An arginine on a helix, with lysines scattered over the surface around it, gives this site its character: much of what a binder meets here is positively charged. The target is UPF0246 protein spr1405, and the stretch used here may be only one domain of it. The binder is a minibinder of 64 residues, with two helices and a loose, acidic tail. Nothing here was tested in the lab; the structures and every effect on binding are a model's predictions.

Target sequence: MKILIPTAKEMNTDLPSIEAIPLKPESQTVLDALALYSASQLESFYKVSAEKAAEEFQNIQALKRQTAQHYPALKLFDGLMYRNIKRDKLTEAEQDYLENHVFITSALYGVVPALSPMAPHRLDFLMKLKVAGKTLKSHWKAVYDEALKKEEVIFSLLSSEFETVFSKEIRAKMVTFKFMEDRGGQLKIHSTISKKARGAFLTALIENQVQTVGEARRLNFAGFVYREDLSQPQGLVFVKEV

Starting binder sequence: QSNWTEQEIMEIIIEIMIEILMELIDDLAEEGDEGNPEIIEILEEMQTALLQMLNELQDDDDDY

Predicted complex (target, then binder):
Amino acid sequence: MKILIPTAKEMNTDLPSIEAIPLKPESQTVLDALALYSASQLESFYKVSAEKAAEEFQNIQALKRQTAQHYPALKLFDGLMYRNIKRDKLTEAEQDYLENHVFITSALYGVVPALSPMAPHRLDFLMKLKVAGKTLKSHWKAVYDEALKKEEVIFSLLSSEFETVFSKEIRAKMVTFKFMEDRGGQLKIHSTISKKARGAFLTALIENQVQTVGEARRLNFAGFVYREDLSQPQGLVFVKEV
Amino acid sequence: QSNWTEQEIMEIIIEIMIEILMELIDDLAEEGDEGNPEIIEILEEMQTALLQMLNELQDDDDDY
Repeated sequence: MKILIPTAKEMNTDLPSIEAIPLKPESQTVLDALALYSASQLESFYKVSAEKAAEEFQNIQALKRQTAQHYPALKLFDGLMYRNIKRDKLTEAEQDYLENHVFITSALYGVVPALSPMAPHRLDFLMKLKVAGKTLKSHWKAVYDEALKKEEVIFSLLSSEFETVFSKEIRAKMVTFKFMEDRGGQLKIHSTISKKARGAFLTALIENQVQTVGEARRLNFAGFVYREDLSQPQGLVFVKEV
Repeated sequence: QSNWTEQEIMEIIIEIMIEILMELIDDLAEEGDEGNPEIIEILEEMQTALLQMLNELQDDDDDY
């Protein structure tokens, strides 16, 4: 069983660096396309300040020159979901679980183990980057599918942005998760709550060494409990009373 | 009261539209290269626009 998590925009480099690994050919093609942008063009492309665009330009150049510092991806990404994942003081079993089961879907690196080396960068599938005449999704689809083709079941903690990269065949293997708050009988979904809940849910998967959908249904975490009456066989719903 | 907000309703509608586009893209991709690459590209651009709208509604605090 493999668990898929998305990337984040926020990065934390205040941690020990690790040895880089060579980029996949598909990653190199994406990097080459990004490297054609000037710092001022990146301002528009990323919708960021000139200062931030200059930083992202330097990140791209460092990757091209092979001088970029690399970090464990799970610790490098520092968005809201990631800040809710247990990333420190892991037991040996928890470390092994992360190494064997948790994978990040990256628009730059492909589908990689969560502890794989990554350098600071900014890229997702919302951006209109053409790679050798293809959309970024079309560029990655075959490689993404290949990474998961042997799995019978996939736990998806992805947003639609990343799920839509995969083919229909691979998406049919995905178990999806929804996290809702129950406020006096009214069920609510919010993106901020969903990101926090995804991080806490991944922590619960790690701590409980979850291998099956049945084990996942029995989890209680952060006040969330499984609701069979709201769920489908491959669409699990967890509800927190507030 | 148990009313959904305007934002919650819009997010649900956008999610449904994204799924409909995904089904159309899947169907066209299964037909092979018989003149569909331009149509698939258009549908992918529409899907990207809907994903951008969804992201804006969800207020992704991960931005700088």

That arginine is the target's Arg171. In the starting design, the binder's Asp26, on helix 1, forms a salt bridge with it and rests against the target's Lys168. Helix 2 covers a neighbouring loop and helix, from the target's Leu126 to Lys137. Each design below changes the current lead, and its substitutions are kept only if predicted binding improves.

The first design combines glutamate 8 to methionine, aspartate 26 to tyrosine and aspartate 61 to tyrosine. Binding is predicted to go down. In the lead, Glu8 on helix 1 pairs with the target's Lys188, Asp26 holds Arg171, and Asp61 in the tail has no steady partner. The model gives no trustworthy placement for the new side chains. Losing negative charge against a basic surface probably hurts, but the three changes can't be separated. The starting design remains the lead.

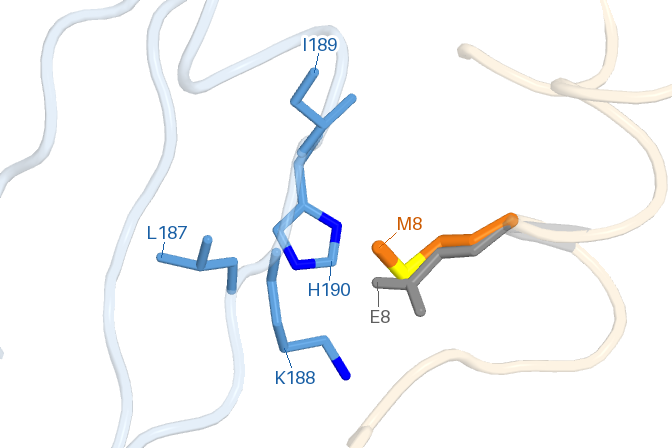
Glutamate 8 to methionine near the target's Leu187, Lys188, Ile189 and His190, with the old side chain in gray, the new one in orange and the target in blue. These views use one predicted model apiece and draw its polar contacts as dashes; the discussion ignores those that don't recur across predictions.

Next comes glutamine 47 to lysine, in helix 2. Predicted binding strength for this variant seems lower than for the current lead. Gln47 hydrogen-bonds to the target's Lys137 and packs against its Thr164. The lysine's position is not modelled with confidence, but a second positive charge beside Lys137 would likely be repelled. Glutamine stays.

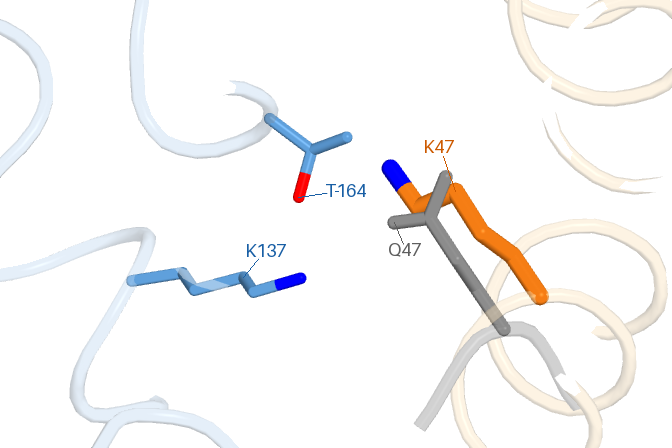
Glutamine 47 to lysine, beside the target's Lys137 and Thr164.

Methionine 22 to glutamine changes the middle of helix 1. The predicted outcome for engagement of the target is an improvement. Both side chains pack against the target's Thr164 and Arg171, so the local contacts look alike; glutamine may simply suit such polar neighbours better. Elsewhere, the binder's Glu41 now packs on Thr135, Glu45 forms a salt bridge with Lys130, and Glu56 forms one with Lys47. Gln22 is carried forward in the new lead.

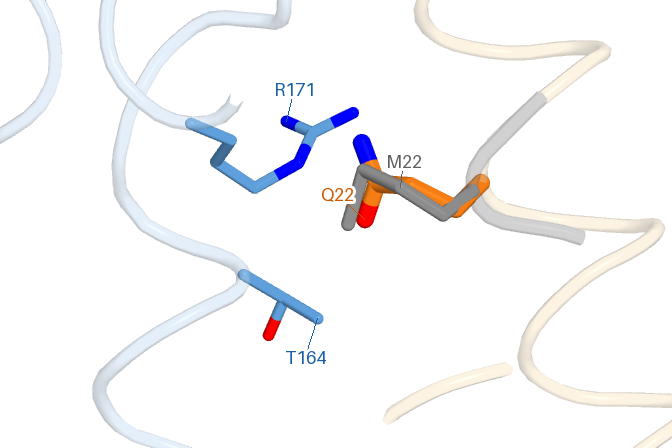
Methionine 22 to glutamine, against the target's Thr164 and Arg171.

Another design joins alanine 29 to isoleucine, glutamate 45 to methionine and glutamine 47 to serine. Toward the target, it is predicted to be the weaker binder. Ala29, on helix 1, only grazes the target's Lys141, while Glu45 pairs with Lys130 and Gln47 reaches Lys137 and Thr164. The replacements have no reliable modelled position. Giving up the charge at 45 is a plausible cost, though the combination hides each change's share. The lead is unchanged.

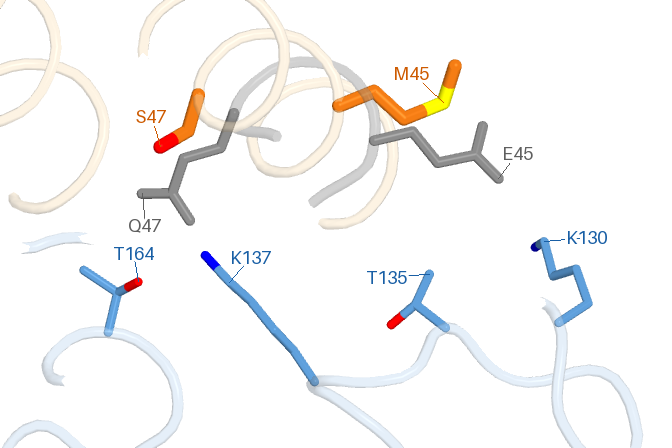
Glutamate 45 to methionine and glutamine 47 to serine, near the target's Lys130, Thr135, Lys137 and Thr164.

Glutamate 23 to alanine tests another helix 1 position. This variant is predicted to bind the target about as tightly as the current lead. Neither side chain has a steady contact with the target, which fits the lack of effect. Glu23 stays.

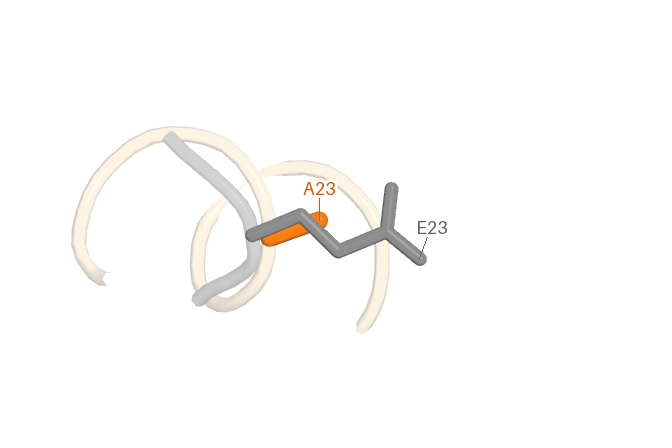
Glutamate 23 to alanine, with no target residue close enough to be drawn.

With alanine 49 to aspartate, on helix 2, binding is predicted to go up. Alanine has no steady contact here, whereas aspartate forms a salt bridge with the target's Lys128. The new pairing of opposite charges probably accounts for the gain. Asp49 joins Gln22 in the lead.

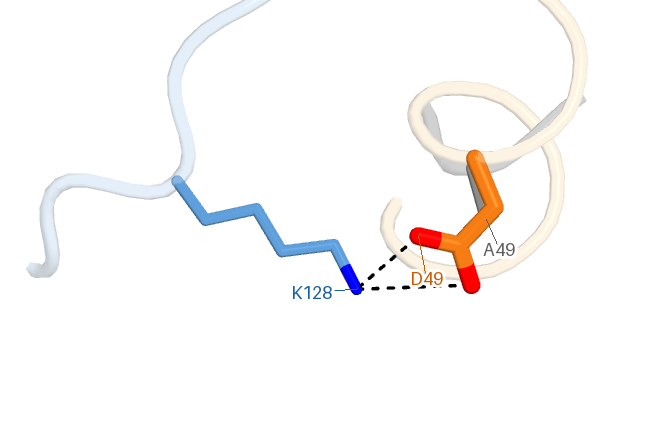
Alanine 49 to aspartate, facing the target's Lys128.

Position 47 is then revisited with glutamine 47 to leucine. Predicted binding strength seems lower than for the current lead. The hydrogen bond to the target's Lys137 gives way to faint contact with Lys137 and Thr164. Nearby, the binder's Glu41 stops packing on Thr135, and Glu44 loses hydrogen bonds to Thr135 and Ser138. Leucine is about as bulky as glutamine but cannot hydrogen-bond through its side chain, a likely handicap here. Glutamine is retained.

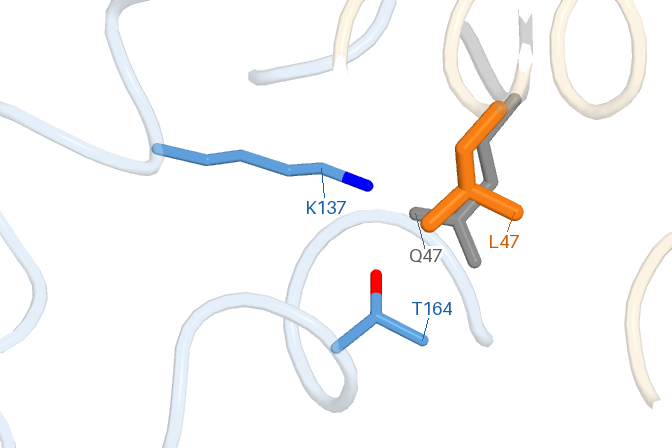
Glutamine 47 to leucine, near the target's Lys137 and Thr164.

In the tail, aspartate 63 to glutamate is predicted to make no change to engagement of the target. Asp63 packs on the target's Leu80; the glutamate instead lies loosely among several residues, including Thr7, Lys9 and Lys195. The negative charge is the same, which may be why so little changes. Asp63 stays.

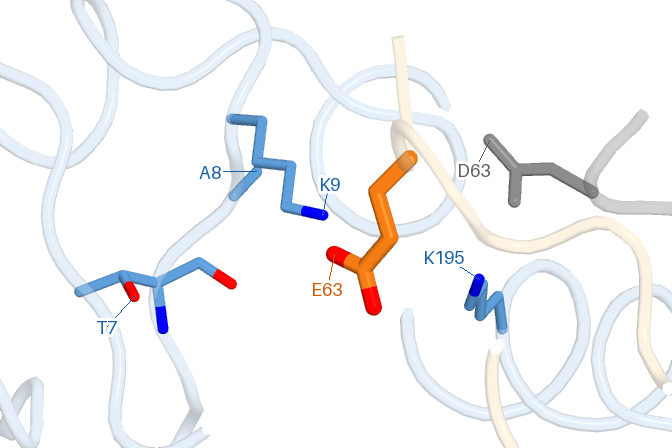
Aspartate 63 to glutamate, near the target's Thr7, Ala8, Lys9 and Lys195.

Glutamate 45 to lysine reverses a charge on helix 2. Toward the target, this variant is predicted to be the weaker binder. Glu45's salt bridge with Lys130 disappears, and the lysine finds no steady partner. The binder's Glu41 also loses its packing on Lys134 and its hydrogen bonds to the backbone of Thr135 and to Ser138. Like charges facing each other are the probable cause. Glu45 remains in the lead.

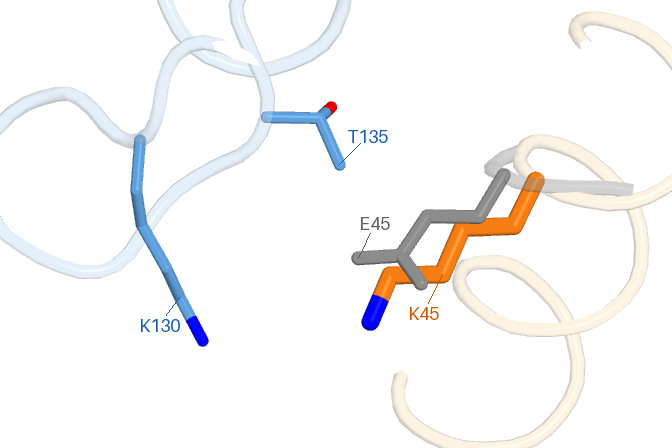
Glutamate 45 to lysine, near the target's Lys130 and Thr135.

Leucine 51 to phenylalanine enlarges a greasy side chain on helix 2. The variant is predicted to bind the target more tightly than the current lead. Both residues pack on the target's Ser160 and Glu161, so the listed contacts don't explain the gain; the larger aromatic ring may cover more of that surface. Phe51 is carried forward with Gln22 and Asp49.

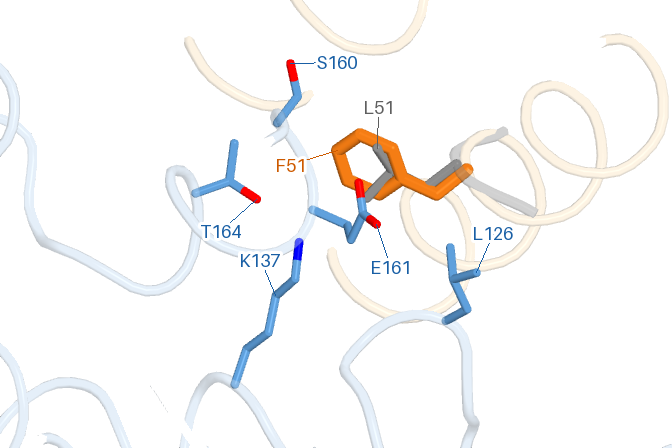
Leucine 51 to phenylalanine, with the target's Leu126, Lys137, Ser160, Glu161 and Thr164.

For glutamate 44 to glutamine, also on helix 2, binding is predicted to stay put. Either side chain hydrogen-bonds to the target's Thr135 and Ser138. These partners are uncharged, so the full negative charge is probably not essential. Glu44 stays.

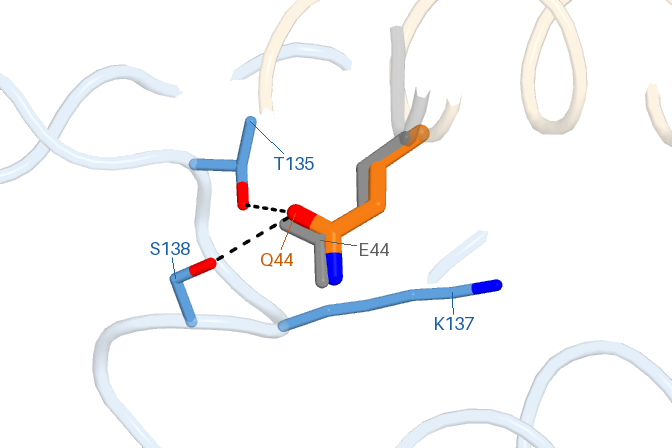
Glutamate 44 to glutamine, near the target's Thr135, Lys137 and Ser138.

Glutamate 8 to aspartate keeps the charge but shortens the side chain. Predicted binding strength seems level with the current lead. The salt bridge with the target's Lys188 is lost, perhaps because aspartate is too short. In the tail, the binder's Tyr64 gains a hydrogen bond to Asp124 and packs on it, which may offset the loss. Glu8 is kept.

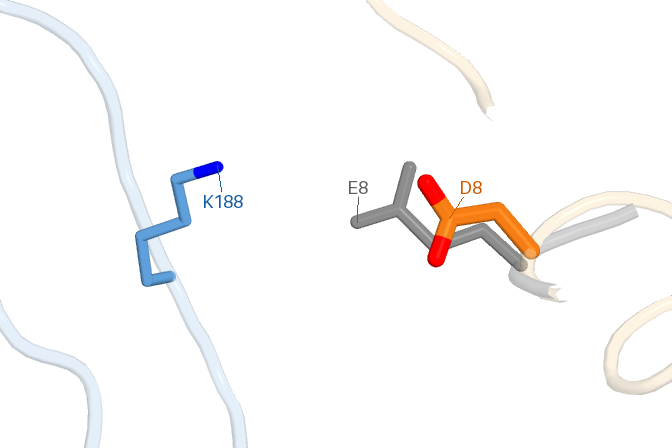
Glutamate 8 to aspartate, near the target's Lys188.

Aspartate 63 to tyrosine puts an aromatic ring in the tail. Its predicted outcome for engagement of the target is no change. In this lead Asp63 makes only light contact, with residues such as Lys9 and Lys195, and the tyrosine makes no steady contact at all. With so little to lose, a neutral result is unsurprising. Asp63 stays.

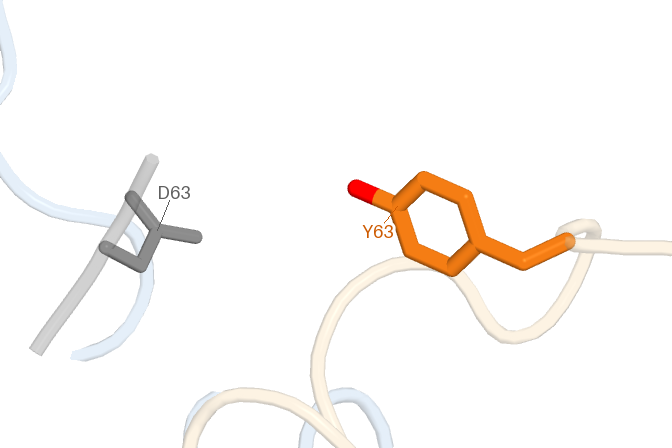
Aspartate 63 to tyrosine, with no target residue close enough to be drawn.

A triple design brings together aspartate 26 to arginine, glutamate 41 to tyrosine and glutamine 47 to asparagine. Toward the target, it is predicted to be much the weaker binder. At stake are Asp26's salt bridge with Arg171, Glu41's packing on Lys134 and Thr135 and its hydrogen bonds to Thr135 and Ser138, and Gln47's hydrogen bond to Lys137. None of the new side chains is placed with confidence. Arginine facing Arg171 probably repels it, but the blame can't be divided. The lead stands.

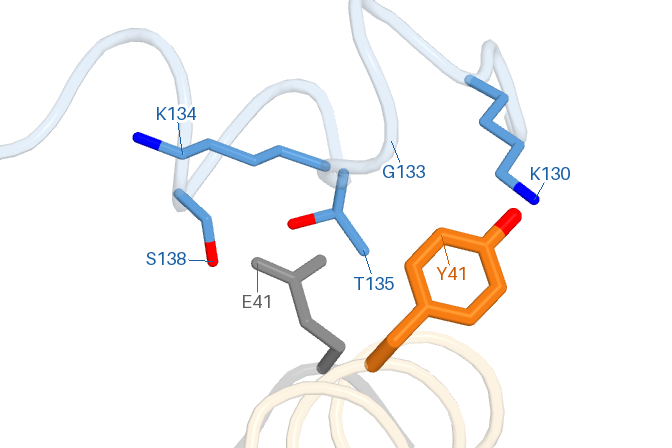
Glutamate 41 to tyrosine, near the target's Lys130, Gly133, Lys134, Thr135 and Ser138.

Aspartate 60 to alanine trims the start of the tail. This variant is predicted to bind about as tightly as the current lead, even though Asp60's salt bridge with the target's Lys195 vanishes and alanine makes no steady contact. That bridge probably adds little in this context. Asp60 stays.

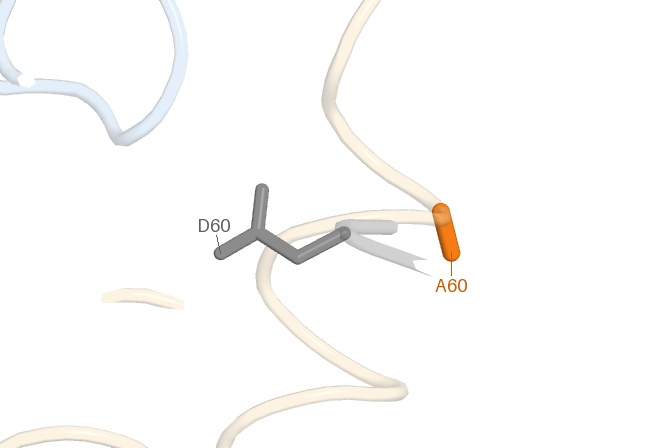
Aspartate 60 to alanine, with no target residue close enough to be drawn.

Another design takes alanine 29 to aspartate, glutamate 41 to asparagine and aspartate 62 to glycine. Binding is predicted to go up. Asp29 forms a salt bridge with the target's Lys141, which alanine only grazed. Asn41 keeps packing on Thr135 and a hydrogen bond to Ser138, but gives up Glu41's other contacts. Residue 62 touches the target lightly before and after. In the tail, Asp61 now pairs with Lys195, Asp60 packs on Ser191, and Tyr64 forms a backbone hydrogen bond with Leu80; on helix 2, Asn55 loses Leu126 and Glu56 loses Lys47. The new charge pair at 29 is a likely contributor, but the three changes are not isolated. All three enter the lead.

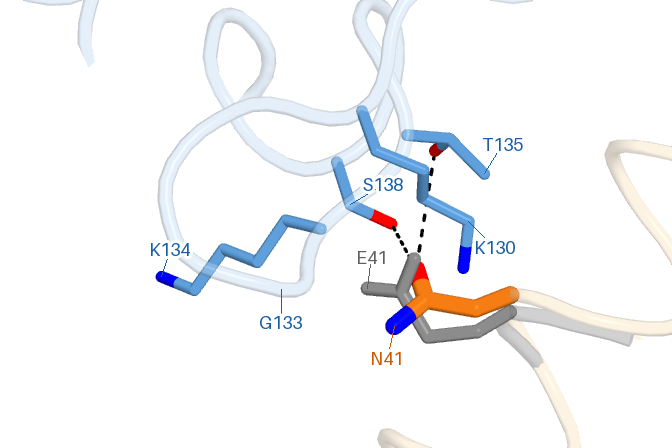
Glutamate 41 to asparagine, near the target's Lys130, Gly133, Lys134, Thr135 and Ser138.

This is the best design overall, predicted to bind far better than the starting one. It carries Gln22, Asp29, Asn41, Asp49, Phe51 and Gly62.

Final binder sequence: QSNWTEQEIMEIIIEIMIEILQELIDDLDEEGDEGNPEIINILEEMQTDLFQMLNELQDDDGDY

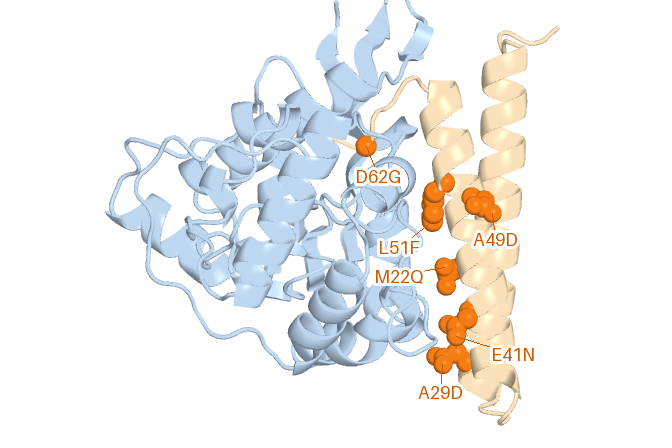
The whole final complex, with the target in pale blue, the binder in pale orange and the side chains that differ from the start as orange spheres.

What does this target want from a binder? The predictions favor acidic side chains placed opposite its basic ones. On helix 2, Glu45 answers Lys130 and Asp49 answers Lys128; on helix 1, Asp26 answers Arg171 and Asp29 answers Lys141. Support is firmest for 45 and 49, where single substitutions point the same way. Positions 26 and 29 changed only in company, so their individual worth is less certain.

Between these charges, the predictions favor side chains that can hydrogen-bond. Glutamine is the best choice tried at 47, next to Lys137: lysine and leucine each look worse alone, while serine and asparagine appeared only in weaker combinations. Position 44 accepts glutamate or glutamine facing Thr135 and Ser138. Asparagine works at 41 within a successful trio, but its own effect is unknown. Glutamine is favored over methionine at 22, and phenylalanine over leucine at 51, where a broad, greasy side chain meets Ser160 and Glu161.

The main thing to avoid is positive charge facing the lysines, as at 45 and 47. Nor is every acid worth defending: single changes at 8, 23, 60 and 63 barely alter predicted binding, even where a salt bridge is lost. A charge pair seems to help most along the helices, and less at the binder's ends.